Client: My target is ribosomal silencing factor RsfS from Nitrospirota: MSVSESKAKALAVASAILDKKATDVLILHIAKLTSVADYLVIGSGDSERQARAMADHVGDVLTAQGHRPLSTEGASSAKWVVMDFGDVIVHIFQKDIREHYALERLWGDAGQIRLPEERAVKAAPPTRTATRPARTRKRV

My starting binder is this nanobody: EVQLVESGGGLVQAGGSLGLSCSASGLNIRYSILGWYRQAPGKQREFVARISHLGFTDYADTVKGRFTISRDNAKNTVYLQMNSLKPEDTAVYYCSSLTTDLEEYWGQGTLVTVSS

In silico complex, binder last:
């Protein structure tokens, strides 16, 4: 069923970016709000390198499932990466870019503040806690 | 060379309607965030409306319910439909484009005058 397949694809995307330690992860069901896509998956990284790693991993995971993106934009700078899989659209931001432009207001009515990082992690399969050793996320 | 060109400005009576358009060249707007801003004489430029590449919209409180932003990617154009116009809507209206590389482009503006 296409809705069921689109949801599974969105969940796989969310899991893939969480594997690369994405923060502020949201999955939004937007089919009732726009004809452009069924699901929007959003996540943030701390750096260009991390954002690029998240995008690459999403691409690898979904290609292994037989899903290739229709387009990928912004990957060279990795400040704001859009991966368009048709029914699922992925946004990967460097965290400061997401905050500076207030991009969460652009999710329409479904653009409510979504699950905090802790809730998003609990919704995914268990990973090792602290796979990022006590670095920088707790800025001094 | 990137250019954004606004059109559709003019004089309109209070309570009337006016449609603005902004055509882009040298830039494909498909993944840009597009917006409209305005500047009244002696005032700072202020946000009016923006639309994401997904079609989601955001409006200044002062225009909600009266203005509608839309986009047509095939025509490389963004629109602003302005209804129930008030004299305080008088301003030069500018379109803008923010690319995924965070480059901002601005049009030259089009004047909208709303008379009572």
């Amino acid at each position: 069923m296409s809705v069921s397949e689109s949801k599974a694809k969105a969940l796989a995307v969310a899991s893939a970016i969480l594997d690369k330690k994405a923060t502020d992860v949201l999955i939004l069901h937007i089919a009732k709000l726009t004809s452009v896509a069924d699901y929007l998956v959003i996540g943030s990284g701390d750096s260009e390198r991390q954002a690029r790693a998240m995008a690459d991993h999403v691409g690898d995971v979904l290609t292994a499932q037989g899903h290739r993106p229709l387009s990928t934009e912004g990957a060279s700078s990795a400040k704001w990466v859009v991966m368009d899989f048709g029914d699922v659209i992925v946004h990967i931001f460097q965290k400061d870019i997401r905050e500076h432009y207030a991009l969460e207001r652009l999710w329409g009515d479904a653009g409510q503040i979504r699950l905090p990082e802790e809730r998003a992690v609990k919704a995914a399969p268990p990973t090792r806690t602290a796979t990022r050793p006590a670095r920088t996320r707790k800025r001094v | 060379e990137v250019q954004l060109v606004e059109s559709g400005g003019g004089l309109v009576q209070a309570g009337g309607s006016l449609g603005l358009s902004c055509s882009a060249s040298g830039l494909n707007i498909r993944y840009s965030i597009l917006g409209w801003y305005r500047q009244a004489p002696g005032k700072q430029r202020e946000f009016v409306a923006r639309i994401s590449h997904l079609g989601f919209t955001d409006y200044a409180d002062t225009v909600k319910g009266r203005f509608t932003i839309s986009r047509d990617n095939a025509k490389n154009t963004v629109y602003l439909q302005m209804n129930s116009l008030k004299p305080e809507d008088t301003a030069v209206y500018y379109c803008s484009s923010l690319t995924t590389d965070l480059e901002e482009y601005w049009g030259q503006g089009t004047l909208v005058t709303v008379s009572s």

How does it sit?

Consultant: Every structure and binding effect here is a prediction, and nothing is measured. Numbering runs sequentially along each chain, without an antibody scheme. CDR1 lies against target strand residues S71, E73, W80, V82 and D84. CDR2 covers a hydrophobic patch including the target's I30, L33, V36, L106 and W107, and pairs with its R105. CDR3 reaches the target's S77, K79, W80, I97 and Y101. Each candidate is compared with the best design so far, the incumbent.

Client: Binder F56 packs against target I30, L33, L106 and W107, and binder L98 against target Y101. Suppose I introduce F56I/L98Y. What happens to binding?

Consultant: It would probably weaken. No reliable pose emerges, and with both changes made together, neither can be singled out.

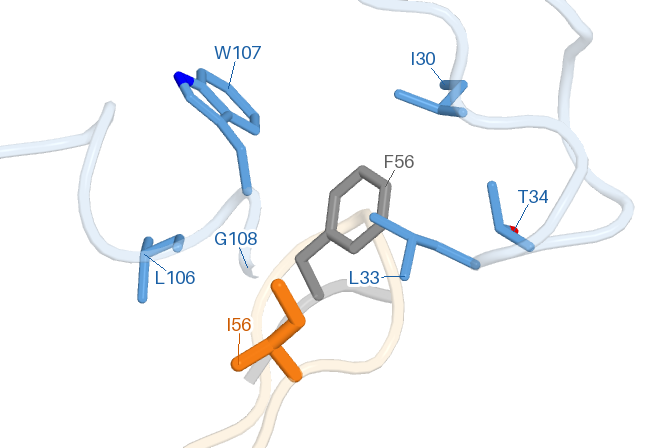
F56I near target I30, L33, L106 and W107, with the old side chain gray, the new one orange and target residues blue. Throughout, dashed lines are the polar contacts of just the one model drawn; some don't hold up in repeat predictions, and the text doesn't count them.

Client: Binder Y31 hydrogen-bonds to target S71 and rests on E73 and V82. I'm thinking about Y31K/L98E, which also replaces the leucine on target Y101. Worth it?

Consultant: Probably not; binding is predicted to fall, and the placement is uncertain. Charge may suit position 98 poorly, but this pair cannot establish that.

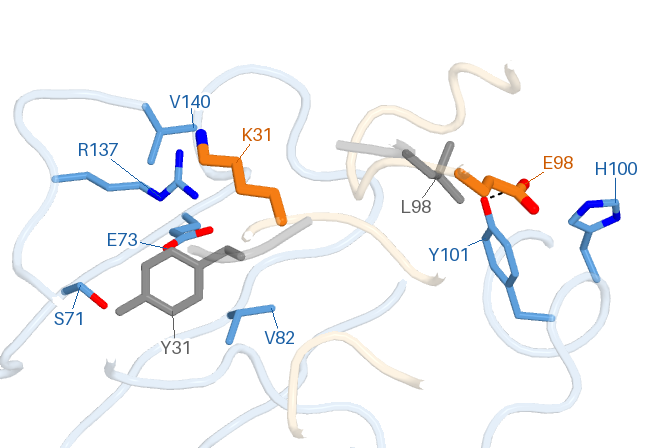
Y31K/L98E with target S71, E73, V82 and Y101.

Client: How would you tag F56Y, on the target's hydrophobic patch: better, worse or tie?

Consultant: A predicted tie. Tyrosine keeps target L33, L106 and W107 but leaves I30. The ring does similar work, and the hydroxyl brings no apparent benefit.

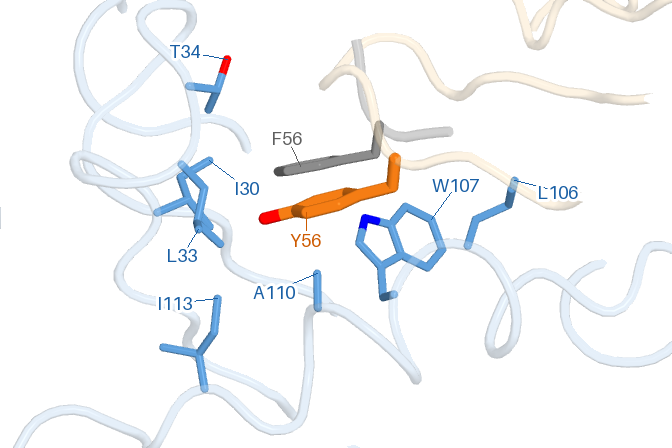
F56Y beside target I30, L33, L106 and W107.

Client: Binder D58 lies against target R105 and forms a salt bridge with it. What would D58M do?

Consultant: Binding would probably weaken, and the model finds no convincing pose. Methionine cannot pair with arginine's charge, which suggests the salt bridge matters.

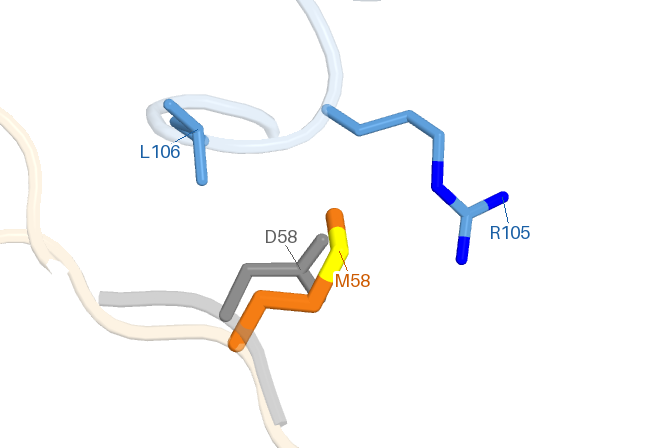
D58M beside target R105 and L106.

Client: Binder T99, in CDR3, only grazes target W80. Is T99Y worth making?

Consultant: Not for binding; no change is expected. Tyrosine hydrogen-bonds to target E73, and binder L98 gains W80. However, binder Y31 loses target S71 and V82, and binder D101 loses its bond to S77. The gains and losses may cancel.

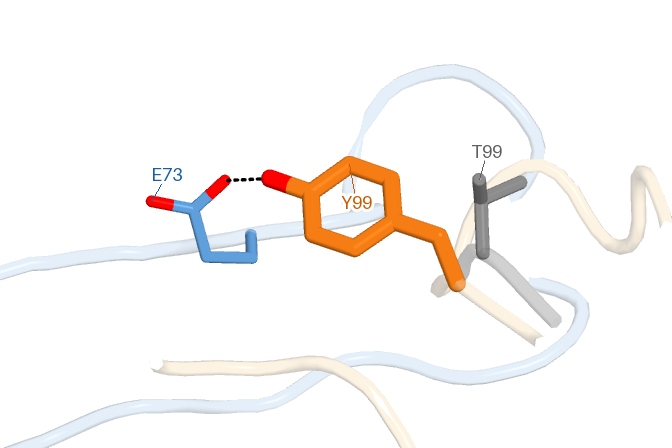
T99Y beside target E73.

Client: Binder R50 hydrogen-bonds to the backbone of target Y101 and A102 and packs on L106, close to the like-charged R105. Better, worse or tie for R50Y?

Consultant: Worse, by prediction, with no dependable pose. Arginine's bonds to the backbone plausibly outweigh any repulsion, and tyrosine is unlikely to reproduce them.

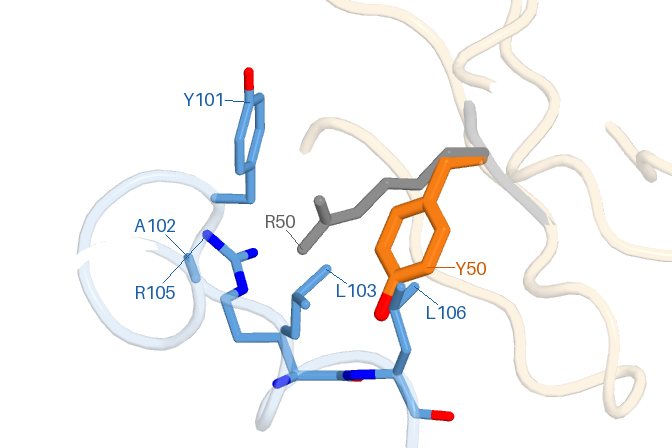
R50Y laid onto the earlier pose, near target Y101, A102, R105 and L106.

Client: Binder L102 touches target K79, I97 and Y101. Suppose I make L102I?

Consultant: Binding would likely improve, so this becomes the incumbent. Isoleucine keeps those contacts and adds target W80, while binder E104 gains a hydrogen bond to Y101. Branching nearer the backbone may fit this hydrophobic spot more closely.

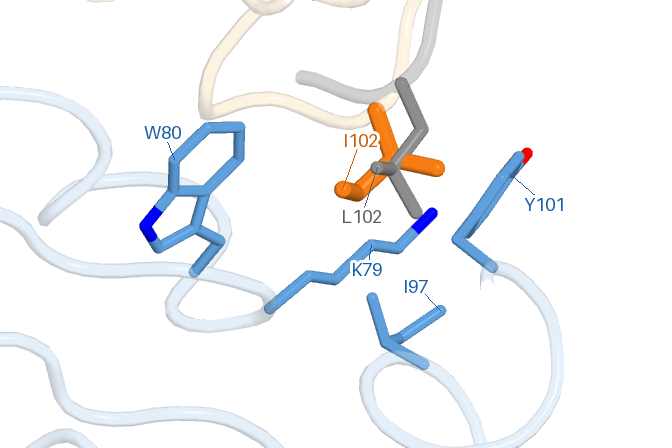
L102I among target K79, W80, I97 and Y101.

Client: Binder Y31 now hydrogen-bonds to target S71 and D84 and packs on E73 and V82. Is Y31L worthwhile?

Consultant: No change in binding is expected. Leucine keeps only E73. Binder R30 switches its salt bridge from target D84 to E73, binder T100 leaves E73, and binder E104 settles against target Y101. This area seems able to rearrange at little cost.

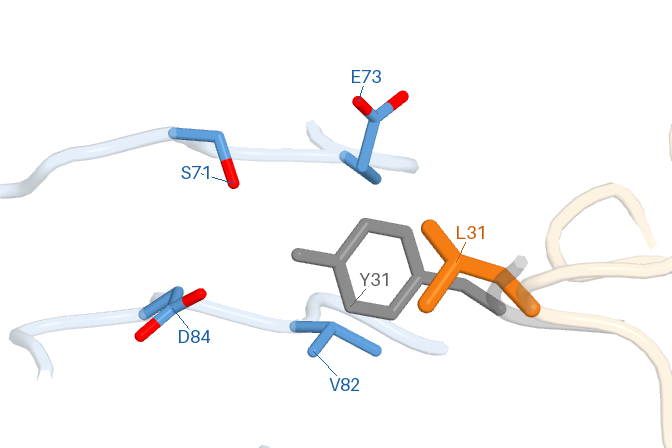
Y31L with target S71, E73, V82 and D84.

Client: What tag does T99S get, where the threonine just brushes target W80?

Consultant: A computed tie. Serine brushes W80 too. With both larger and smaller residues tolerated, this position appears to contribute little.

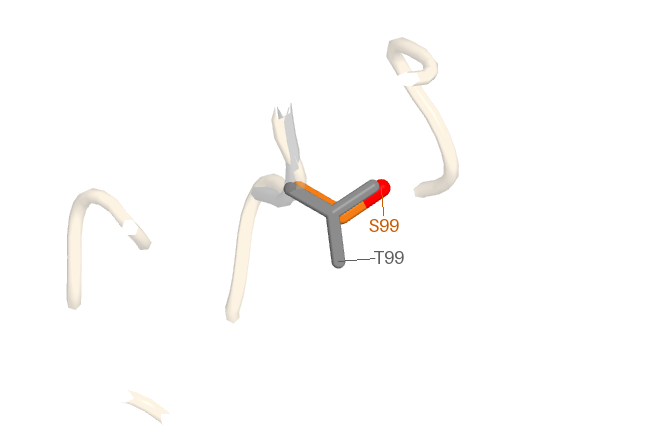
T99S, with no target residue close enough to draw.

Client: Suppose Y31R replaces the tyrosine on target S71, E73, V82 and D84. What happens?

Consultant: Probably little change at all. Arginine keeps the S71 bond and forms salt bridges with E73 and D84, but loses V82. The charges match, yet the cost of shedding water may offset their attraction.

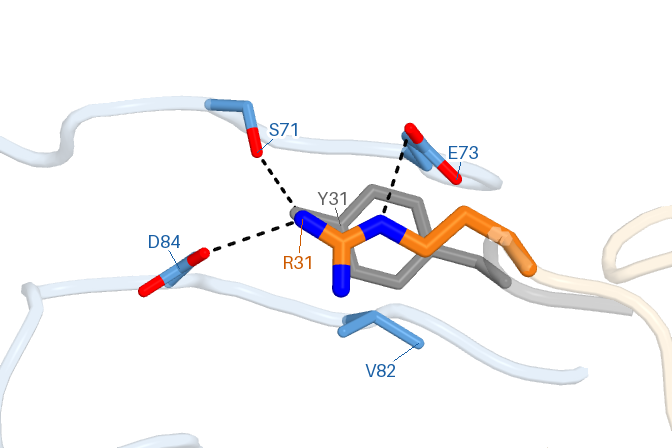
Y31R with target S71, E73, V82 and D84.

Client: Binder E104 hydrogen-bonds to target Y101. I'm considering E104V. Worth it?

Consultant: Probably not; predicted binding falls and the pose is unresolved. Valine's side chain cannot make that bond, which may explain the loss.

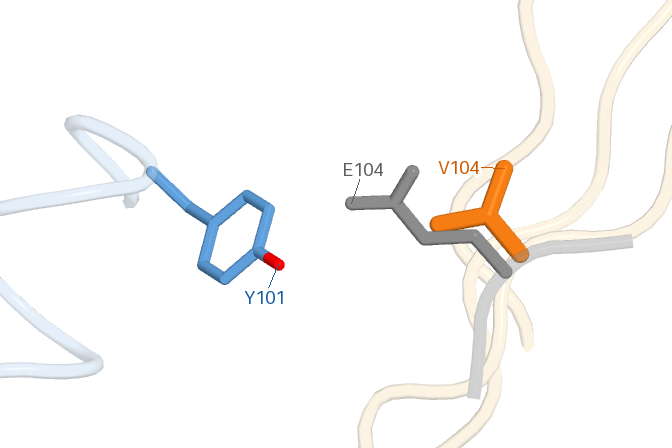
E104V beside target Y101.

Client: Binder L54 packs on target V36 and L40, and its backbone hydrogen-bonds to T34. How do you tag L54V?

Consultant: Better, as modelled, and it is carried forward. Valine retains all of that and adds target I30, while binder Y31 gains packing on D84. The shorter side chain may let CDR2 sit more snugly.

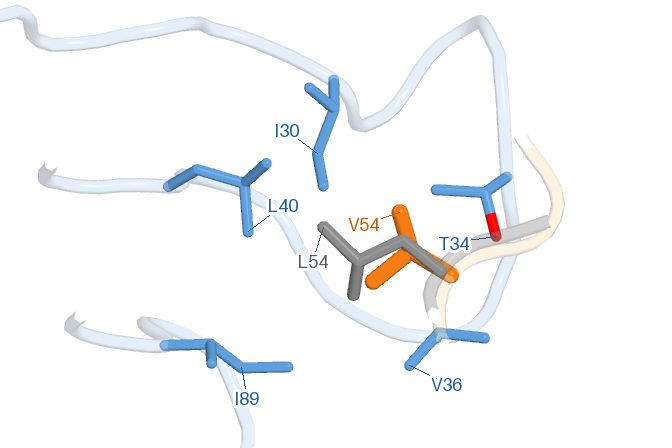
L54V, with the old binder laid onto the new pose, near target I30, T34, V36, L40 and I89.

Client: Binder G55 has no consistent target contact. What would G55L do?

Consultant: It would likely improve binding, and it joins the incumbent. Leucine packs on target V36 and the pose shifts: binder S52 loses its packing on target L106, binder H53 on H91, and binder V54 on L40. Covering V36 may outweigh these losses, though the shift blurs the explanation.

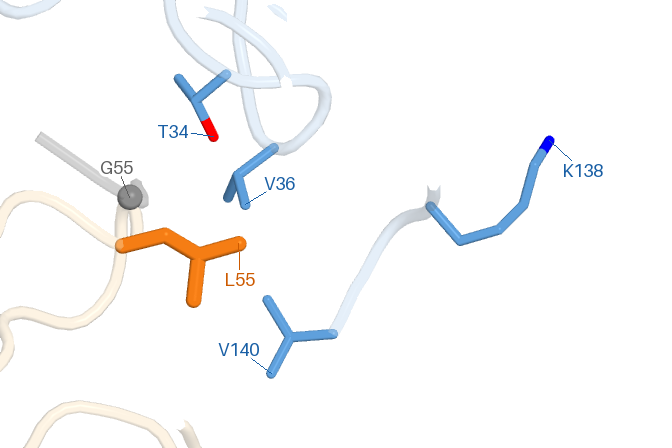
G55L near target T34 and V36.

Client: Binder S32, in CDR1, makes no lasting contact with the target. Is S32A worth it?

Consultant: Not for binding, which is expected to stay level. Alanine makes no lasting contact either, so the interface probably hardly notices.

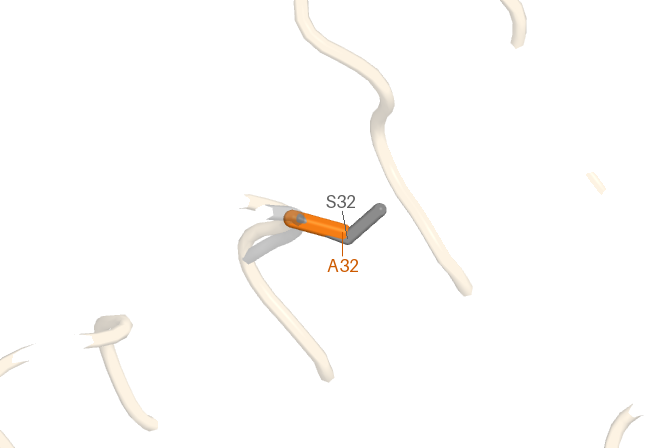
S32A, with no target residue near enough to show.

Client: Binder F56 now touches target I30, L33, T34, L106 and W107. Better, worse or tie for F56V?

Consultant: Predicted worse. Valine holds only L106 and W107, and the pose moves, although binder H53 regains target H91. Valine is probably too short to reach across to L33.

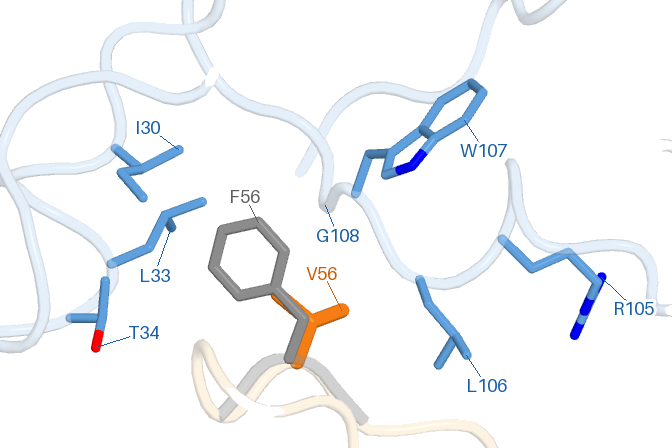
F56V with target I30, L33, T34, L106 and W107.

Client: Suppose F56Y replaces that same phenylalanine, in the present incumbent?

Consultant: Binding would probably weaken. Tyrosine keeps target L33, L106 and W107, but trades I30 and T34 for G108 and A110. Since it tied earlier, the shifted pose may accommodate the hydroxyl less well.

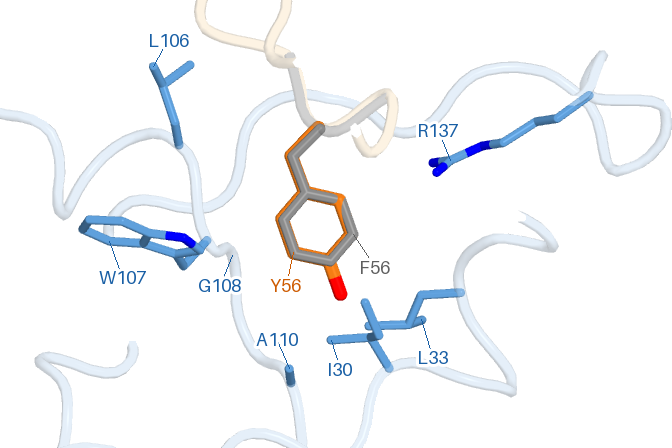
F56Y with target I30, L33, L106, W107, G108 and A110.

Client: Binder S52 only skims target L106, while F56 spans the patch from I30 to W107. Is S52L/F56L worth making?

Consultant: Probably, yes. A gain in binding is predicted, making it the incumbent. L52 lightly touches target L40, W80, H91, L106 and W107, and L56 packs on L33 and W107. Binder V54 gains target I89, and the backbone of binder Y59 hydrogen-bonds to R105. The leucines may share the hydrophobic surface well, but neither can be credited alone.

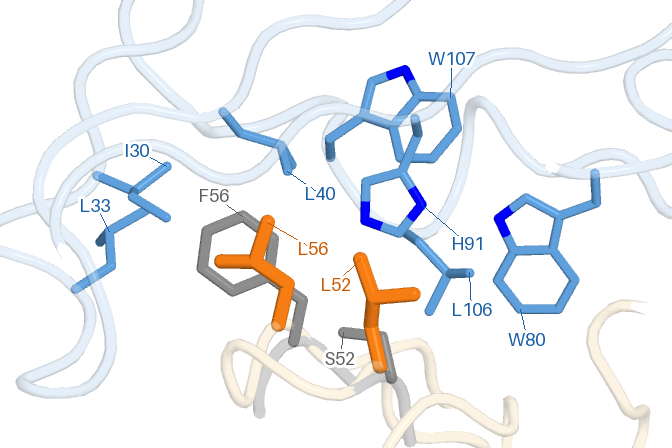
S52L/F56L among target L33, L40, W80, H91, L106 and W107.

Client: Which design comes out best overall?

Consultant: The one carrying S52L/L54V/G55L/F56L/L102I, predicted to bind far better than the start, with a confidently modelled interface: EVQLVESGGGLVQAGGSLGLSCSASGLNIRYSILGWYRQAPGKQREFVARILHVLLTDYADTVKGRFTISRDNAKNTVYLQMNSLKPEDTAVYYCSSLTTDIEEYWGQGTLVTVSS

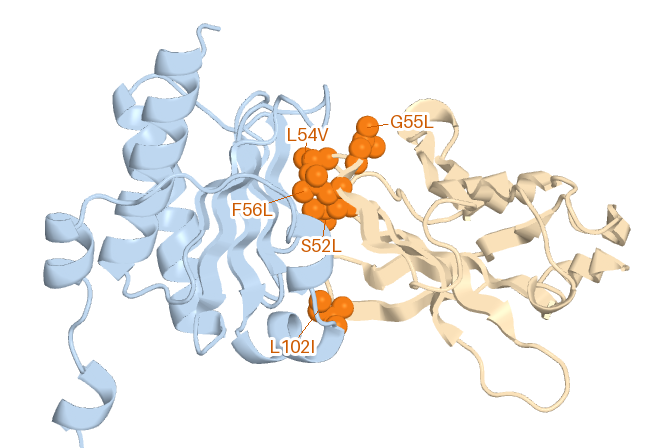
The final complex, with the target pale blue, the binder pale orange and the changed side chains as orange spheres.

Client: So what does this target want from a binder?

Consultant: The predictions favor aliphatic side chains fitted to its hydrophobic surfaces. In CDR2, that means V54 against target I30, V36 and I89, L55 on V36, and L56 on L33 and W107, paired with L52. In CDR3, it means I102 among target K79, W80, I97 and Y101.

They also favor keeping the binder's polar anchors: R50 on the target backbone at Y101 and A102, D58 opposite R105, and E104 on Y101. Binder I33 and L98 pack on target aromatics, but neither is changed alone, so their importance is uncertain.

Binder positions 31, 32 and 99 tolerate the single changes tried, and new hydrogen bonds or salt bridges at 31 and 99 bring no predicted gain. The things to avoid are replacing the polar anchors with greasy or aromatic residues, shortening position 56 to valine, and putting tyrosine there once CDR2 has shifted.